Designing a small protein against a strand edge of LpxI

The site chosen on bacterial UDP-2,3-diacylglucosamine diphosphatase, LpxI, poses a mixed chemical problem. A strand offers backbone groups for hydrogen bonding, while the helices and loops around it present both hydrophobic and charged side chains. A binder must complement all of these in a single pose. Every structure and outcome described here comes from a computational prediction, and none from experiment.

Target sequence: MTGSKLGLIAGGGELPQAVAQRCEAEGRGVYIVRLDGFADPHLTRWPGDDFGMAQIGAILKALKSNGCGAVCLAGIVSRPDFKTLKPDFKGATLLPGIVAAAAKGDDALLRKILSVFEAEGF

Starting 79-residue binder: MARIVRLEDGRVVAEFRDVSPDEVIERLKEFFGEEDGVDPEEISREEAIERLVDLVLDGYALTVNSDDGFLIFLYLRRR

Initially, the binder's fourth strand pairs with the target backbone from Val71 to Val77, and its second helix lies against the target helix bearing Glu14 and Arg22. Each variant is built on, and compared with, the best design so far. Mutated residues always belong to the binder, and the partners they contact to the target.

The first variant has phenylalanine in place of Leu57, aspartate in place of Ser66 and tryptophan in place of Phe70. Leu57 grazes target Arg22, Ser66 hydrogen-bonds through its backbone to Arg79, and Phe70 rests against Val77, Arg79, Ala102 and Leu109. The variant ranks about the same and is set aside. The larger rings reach target Val19, Pro80 and Val99, but the bond from position 66 is lost, perhaps offsetting them.

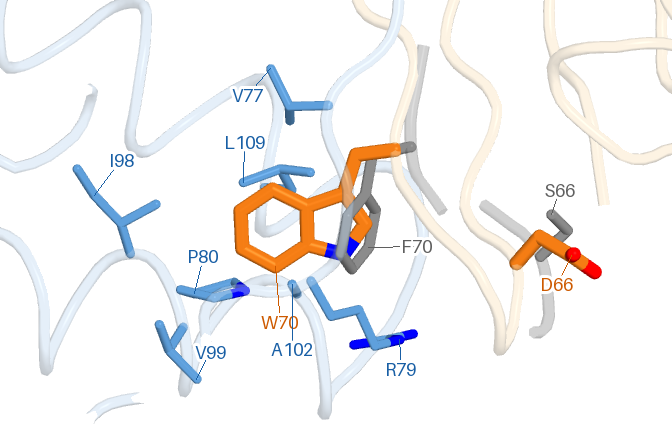
Tryptophan replaces Phe70 and aspartate Ser66 near target Val77, Arg79 and Leu109, with old side chains gray, new ones orange and target residues blue. Throughout, dashed lines are the polar contacts of just the one model drawn; the discussion ignores those that don't recur across predictions.

Next come serine in place of Asp22 and valine in place of Ile25, which only brush target Ile76 and Leu15, respectively. The pair is predicted to be harmless, but is not kept. Both new residues remain peripheral, so probably little is at stake.

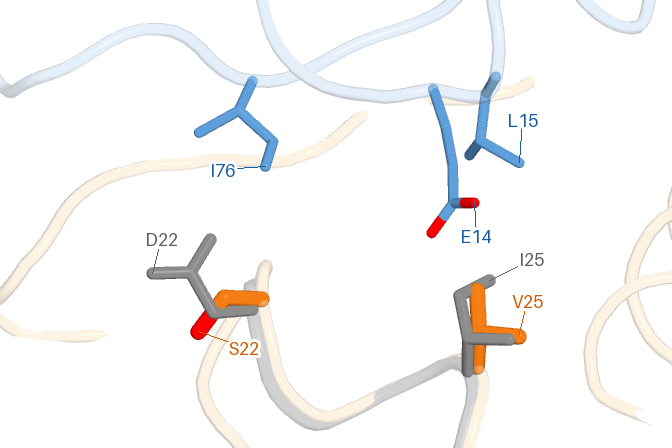
Valine replaces Ile25 and serine Asp22 near target Glu14, Leu15 and Ile76.

Glutamine then goes in place of both Asp67, at the fringe of target Arg79, and Leu74, which pairs with and leans on Leu73. Predicted affinity is essentially unchanged, and neither mutation is retained. Gln67 has no lasting partner, while Gln74 preserves the pairing and hydrogen-bonds to the target Leu110 backbone. Position 74 apparently need not be hydrophobic.

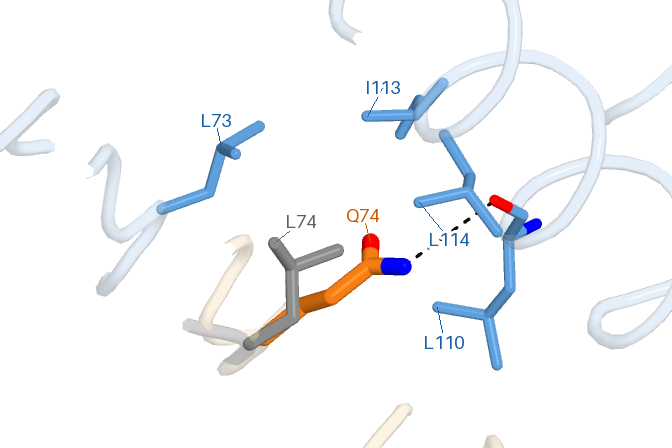
Glutamine replaces Leu74 near target Leu73 and Leu110.

Another variant carries aspartate in place of Leu7, which contacts target Leu110 and Leu114, and histidine in place of Arg45, which forms a salt bridge with Glu14. It ranks worse. Asp7 leaves the leucines, and His45 offers only a hydrogen bond in exchange for the ion pair. Either loss could be responsible.

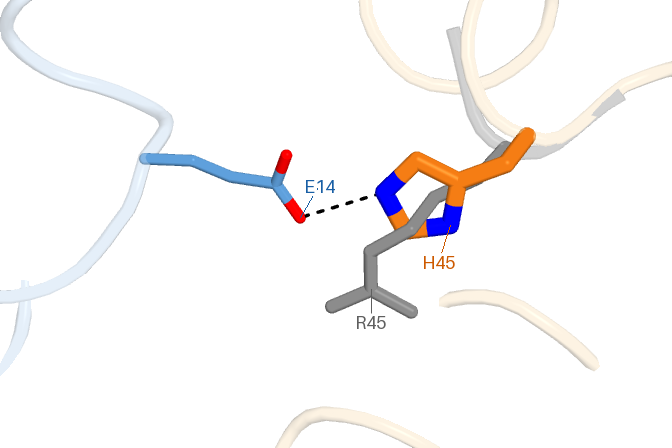
Histidine replaces Arg45 beside target Glu14.

The fifth variant combines alanine in place of Pro21, glutamate in place of Asp54, threonine in place of Phe70 and phenylalanine in place of Arg77. Pro21 touches target Ile76, Asp54 bridges to Arg22, Phe70 occupies the patch around Leu109, and Arg77 skims Phe122. The combination is predicted to be harmful. Ala21 and Glu54 keep their partners, but Thr70 retains only its backbone bond, making the vacated patch the likeliest cause.

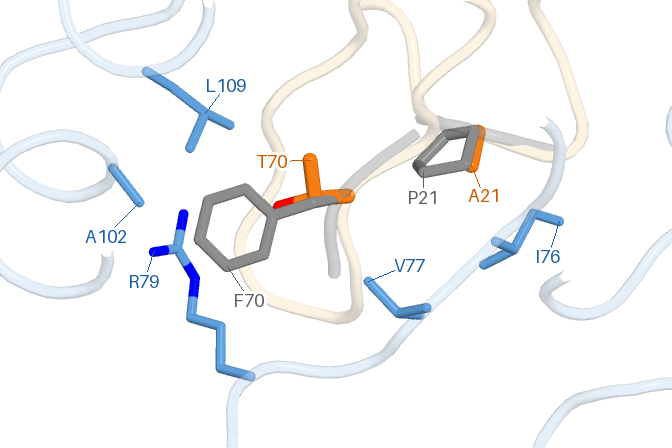
Threonine replaces Phe70 and alanine Pro21 near target Ile76, Val77 and Leu109.

Glutamate in place of Asp68, methionine in place of Tyr75 and valine in place of Leu76 follow. Asp68 is marginal, Tyr75 lies against target Leu6 and Ala70 and hydrogen-bonds to Arg28, and Leu76 contacts Val71, Leu114 and Phe117. The ranking hardly moves, so the starting design stays. Met75 meets target Leu6 and Cys72, and Val76 adds Phe122, suggesting that other hydrophobic side chains can serve here.

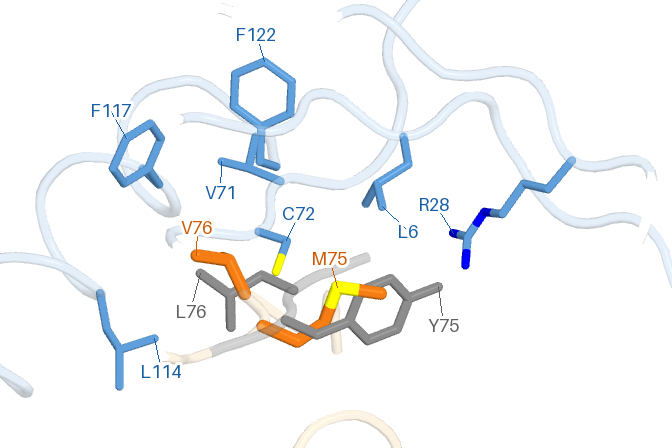
Valine replaces Leu76 and methionine Tyr75 near target Leu6, Cys72 and Phe117.

The seventh variant has arginine in place of Asp22, aspartate in place of Ser66, tryptophan in place of Phe70 and proline in place of Arg77. Ser66 and Phe70 both engage target Arg79, whereas the other two make only glancing contacts. It is predicted to bind better, and all four mutations are carried forward. Asp66 and Trp70 keep their predecessors' contacts, and binder Asp68 gains backbone pairing with target Arg79. That extension may help, but no single mutation earns the credit, particularly as Asp66 and Trp70 appeared earlier without net benefit.

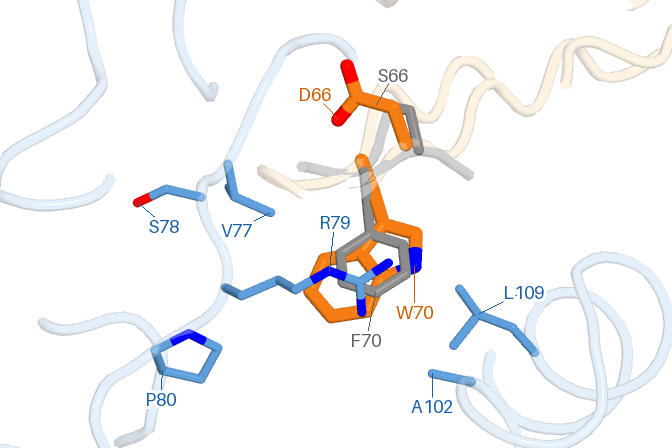
Tryptophan replaces Phe70 and aspartate Ser66 near target Val77, Arg79 and Pro80.

To this design are added phenylalanine in place of Leu57, aspartate in place of Asn65 and alanine in place of Leu74. Leu57 grazes target Arg22, Asn65 hydrogen-bonds to Arg79 and Asp106, and Leu74 touches Leu73 and Leu110. Predicted affinity is higher, making this the best design so far. Asp65 forms a salt bridge with target Arg79, a plausible source of the gain. Phe57 makes only light contacts, and Ala74 keeps just the backbone pairing.

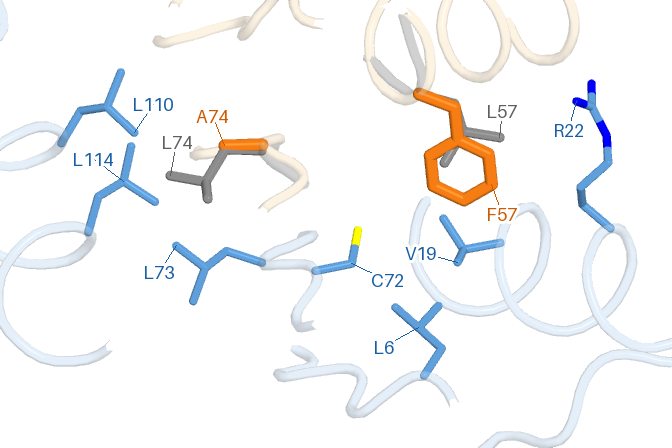
Alanine replaces Leu74 and phenylalanine Leu57 near target Val19, Leu73 and Leu110.

The ninth variant puts glutamine in place of Ile25, glutamate in place of Arg45 and glycine in place of Asp68. Ile25 now touches target Glu14 and Leu15, Arg45 bridges to Glu14, and Asp68 pairs with Arg79. The result ranks worse. Gly68 maintains the pairing, but Gln25 loses the close contact and Glu45 sets one carboxylate beside another, probably turning attraction into repulsion.

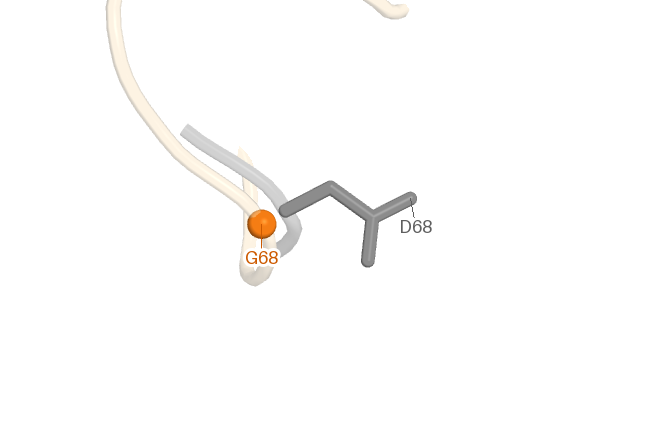
Glycine replaces Asp68, with no target residue close enough to be drawn.

Glutamine in place of Arg45 is then combined with serine in place of Ala74, methionine in place of Tyr75 and isoleucine in place of Pro77. The original residues supply, in order, the bridge to target Glu14, pairing with Leu73, the bond to Arg28 and slight contact with Phe122. This design is predicted to bind worse, although Ile77 gains contacts with target Val71, Phe117 and Phe122. Since Met75 was tolerated earlier, the missing salt bridge is again a reasonable suspect.

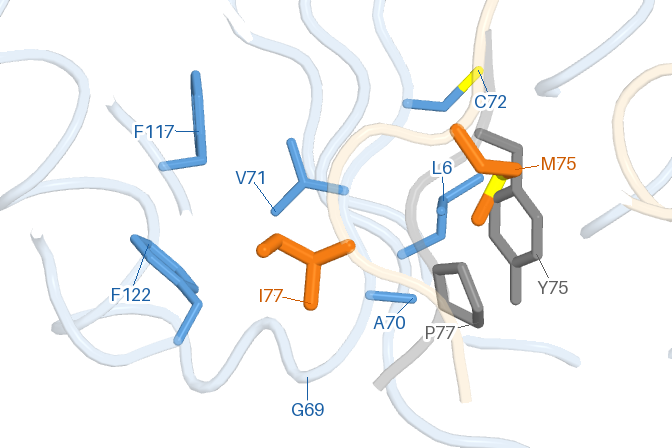
Methionine replaces Tyr75 and isoleucine Pro77 near target Leu6, Val71 and Phe122.

The next variant has methionine in place of Ile49, aspartate in place of Glu50, phenylalanine in place of Val53 and lysine in place of Phe73. The first three face target Glu14 or Arg22, while Phe73 sits among Leu15, Val19, Cys72 and Ala74. Predicted affinity is far lower. Met49 and Phe53 broaden their contacts, but Lys73 retains only target Ala74. Putting a charge into this hydrophobic hollow is probably costly.

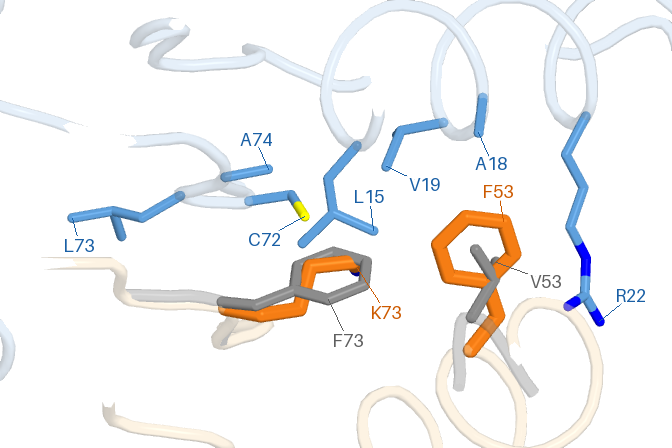
Lysine replaces Phe73 and phenylalanine Val53 near target Leu15, Val19 and Cys72.

Leucine in place of Phe57 and of Ala74 restores two starting residues, alongside arginine in place of Asp67 and aspartate in place of Trp70. Phe57 is lightly engaged, Ala74 pairs with target Leu73, Asp67 bonds to Arg79, and Trp70 spans the patch from Val77 to Leu109. The variant ranks far worse. Arg67 loses its bond, and Asp70 gains a salt bridge to target Arg79 that seems a poor substitute for the ring's buried surface.

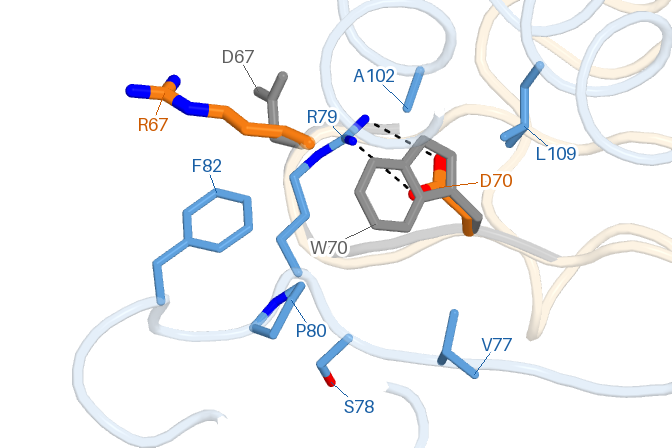
Aspartate replaces Trp70 and arginine Asp67 near target Arg79, Pro80 and Leu109.

The thirteenth variant introduces proline in place of Glu50, methionine in place of Leu52, isoleucine in place of Phe57 and asparagine in place of Asp66. Glu50 and Asp66 make backbone hydrogen bonds to target Arg22 and Arg79, Leu52 touches Leu15, and Phe57 skims Val19. The set is predicted to be very harmful. Met52 and Asn66 keep their partners and Ile57 reaches target Met1, so contacts explain little. Pro50 loses its bond and, lacking an amide hydrogen, may distort the helix.

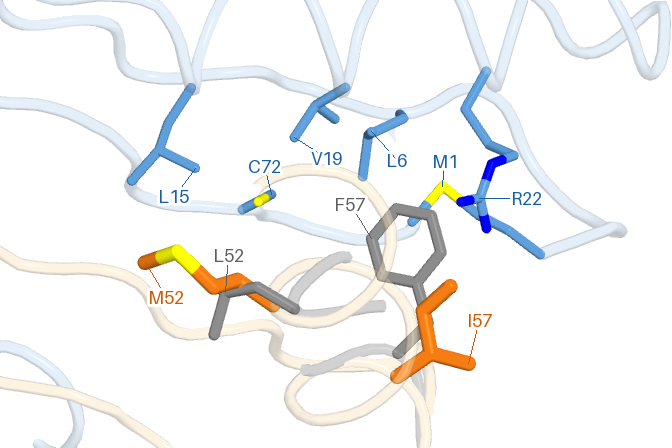
Isoleucine replaces Phe57 and methionine Leu52 near target Met1, Leu15 and Val19.

Aspartate next appears in place of both Pro21 and Ile72, with glycine in place of Trp70. Pro21 touches target Ile76, while Trp70 and Ile72 pair with Val77 and Gly75 and both contact Leu109. Predicted affinity drops sharply, and the pose shifts. Both backbone pairings disappear, suggesting that the strand depends on hydrophobic side chains to hold it in position.

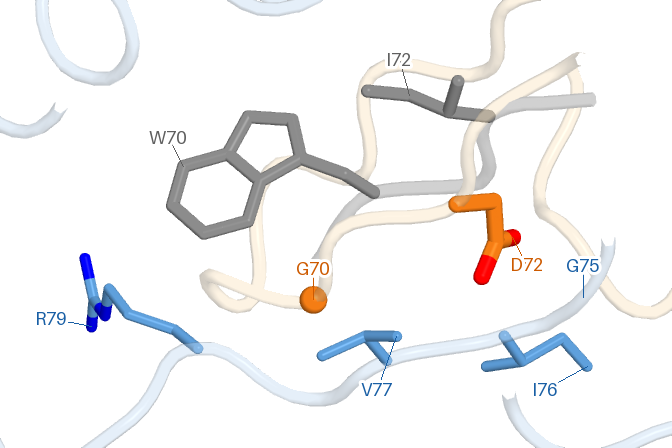
Glycine replaces Trp70 and aspartate Ile72 near target Gly75, Ile76 and Val77, with the old binder laid onto the new pose.

A further variant has tyrosine in place of Ala61, arginine in place of Asp66, valine in place of Ala74 and aspartate in place of Tyr75. Ala61 brushes target Leu110, Asp66 and Ala74 make backbone bonds, and Tyr75 contacts Leu6, Arg28 and Ala70. It is predicted to bind much worse. Tyr61 and Val74 both reach target Leu110, yet Asp75 abandons the tyrosine's contacts. A carboxylate likely suits that largely nonpolar surface poorly, and Arg66 may also repel target Arg79.

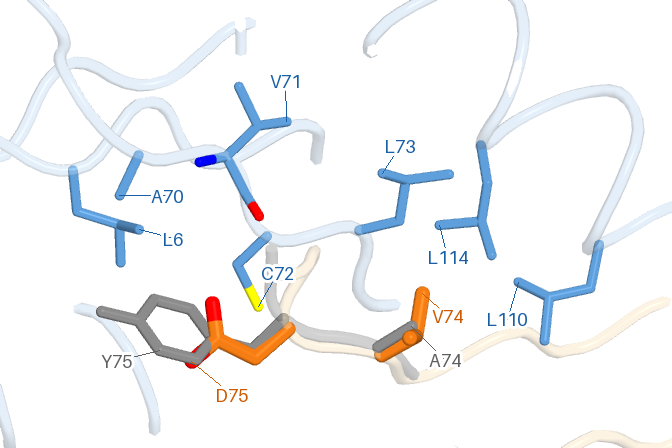
Aspartate replaces Tyr75 and valine Ala74 near target Leu6, Ala70 and Leu110.

The sixteenth variant uses histidine in place of Arg3, asparagine in place of Asp65, lysine in place of Phe73 and glutamine in place of Ala74. Arg3 and Asp65 bridge to target Asp106 and Arg79, Phe73 fills the hollow beside Leu15, and Ala74 pairs with Leu73. It ranks far worse, and the complex cannot be modelled reliably. Asn65 and Gln74 were tolerated before, so suspicion falls mainly on Lys73.

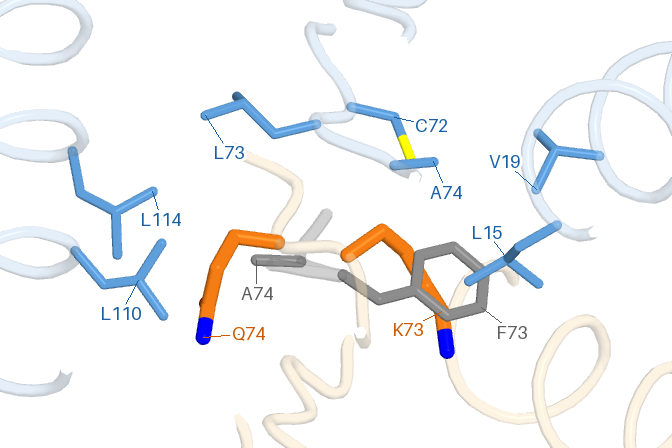
Lysine replaces Phe73 and glutamine Ala74 near target Leu15, Val19 and Leu73.

Then come leucine in place of Trp70, aspartate in place of Leu76 and arginine in place of Pro77. Trp70 covers its usual patch, Leu76 leans on target Glu118, and Pro77 is peripheral. Predicted affinity is much lower. Leu70 keeps only its backbone bond, implying that hydrophobicity alone is insufficient there, while Asp76 brings a like charge close to target Glu118.

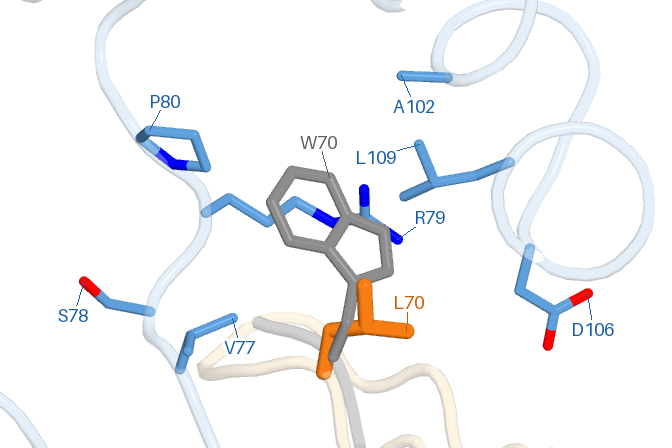
Leucine replaces Trp70 near target Val77, Arg79 and Leu109.

Alanine in place of Gly33, which has no lasting target partner, accompanies isoleucine in place of Leu52, which contacts target Leu15. The pair is predicted to be helpful and is adopted. Ala33 stays clear of the target and Ile52 loosens its contact, so the interface offers no clear explanation. Alanine may stabilize the binder's first helix.

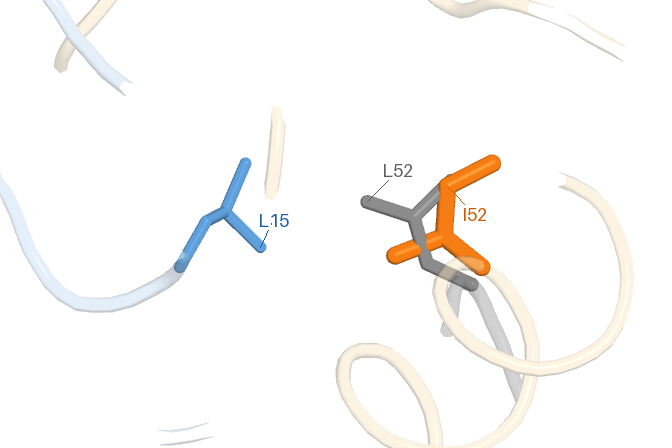
Isoleucine replaces Leu52 beside target Leu15.

The nineteenth variant has aspartate in place of Gly59, isoleucine in place of Leu62, phenylalanine in place of Trp70 and arginine in place of Leu76. The first two lack steady partners, Trp70 covers the patch including target Pro80, and Leu76 touches Leu114 and Glu118. It ranks about level and is not adopted. Phe70 keeps all but the Pro80 contact, and Arg76 still touches target Leu114 while bonding to the Phe122 backbone, so both seem adequate substitutes.

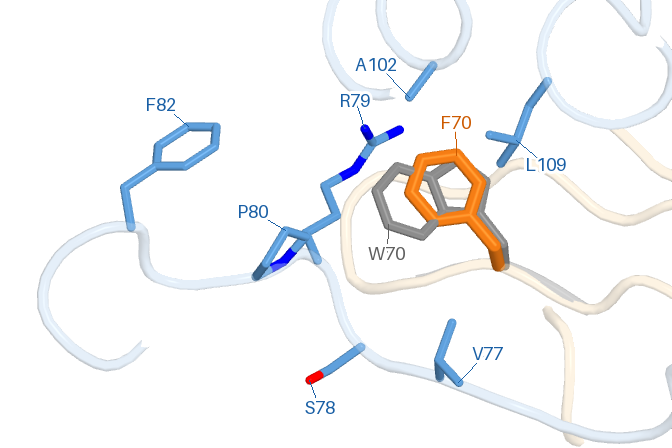
Phenylalanine replaces Trp70 near target Arg79, Pro80 and Leu109.

The best design overall is thus the eighteenth variant, which ranks far better than the start and has a confidently predicted interface. Its binder mutations are Arg22, Ala33, Ile52, Phe57, Asp65, Asp66, Trp70, Ala74 and Pro77.

Final sequence: MARIVRLEDGRVVAEFRDVSPREVIERLKEFFAEEDGVDPEEISREEAIERIVDLVFDGYALTVDDDDGWLIFAYLPRR

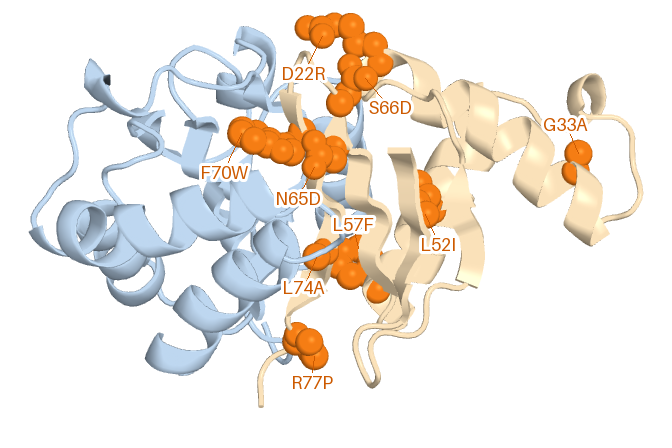
The final complex shows the target in pale blue and the binder in pale orange, with side chains that differ from the start as orange spheres.

For this target, the predictions favor a strand paired through binder positions 70, 72, 74 and 76 and anchored by hydrophobic side chains. These are an aromatic ring at 70 against target Val77 and Leu109, isoleucine at 72, phenylalanine at 73 beside target Leu15 and Val19, and tyrosine or perhaps methionine at 75. Position 74 can be small, and 76 accepts leucine, valine or arginine. Around this core, they favor binder Arg45 opposite target Glu14, binder Asp65 opposite target Arg79, and acidic residues at 50 and 54 facing target Arg22. Although the mutations were tested in groups, the pattern argues against nonaromatic residues at binder position 70, charges at 72 and 73, aspartate at 75 or 76, loss of Arg45, and proline within the second helix.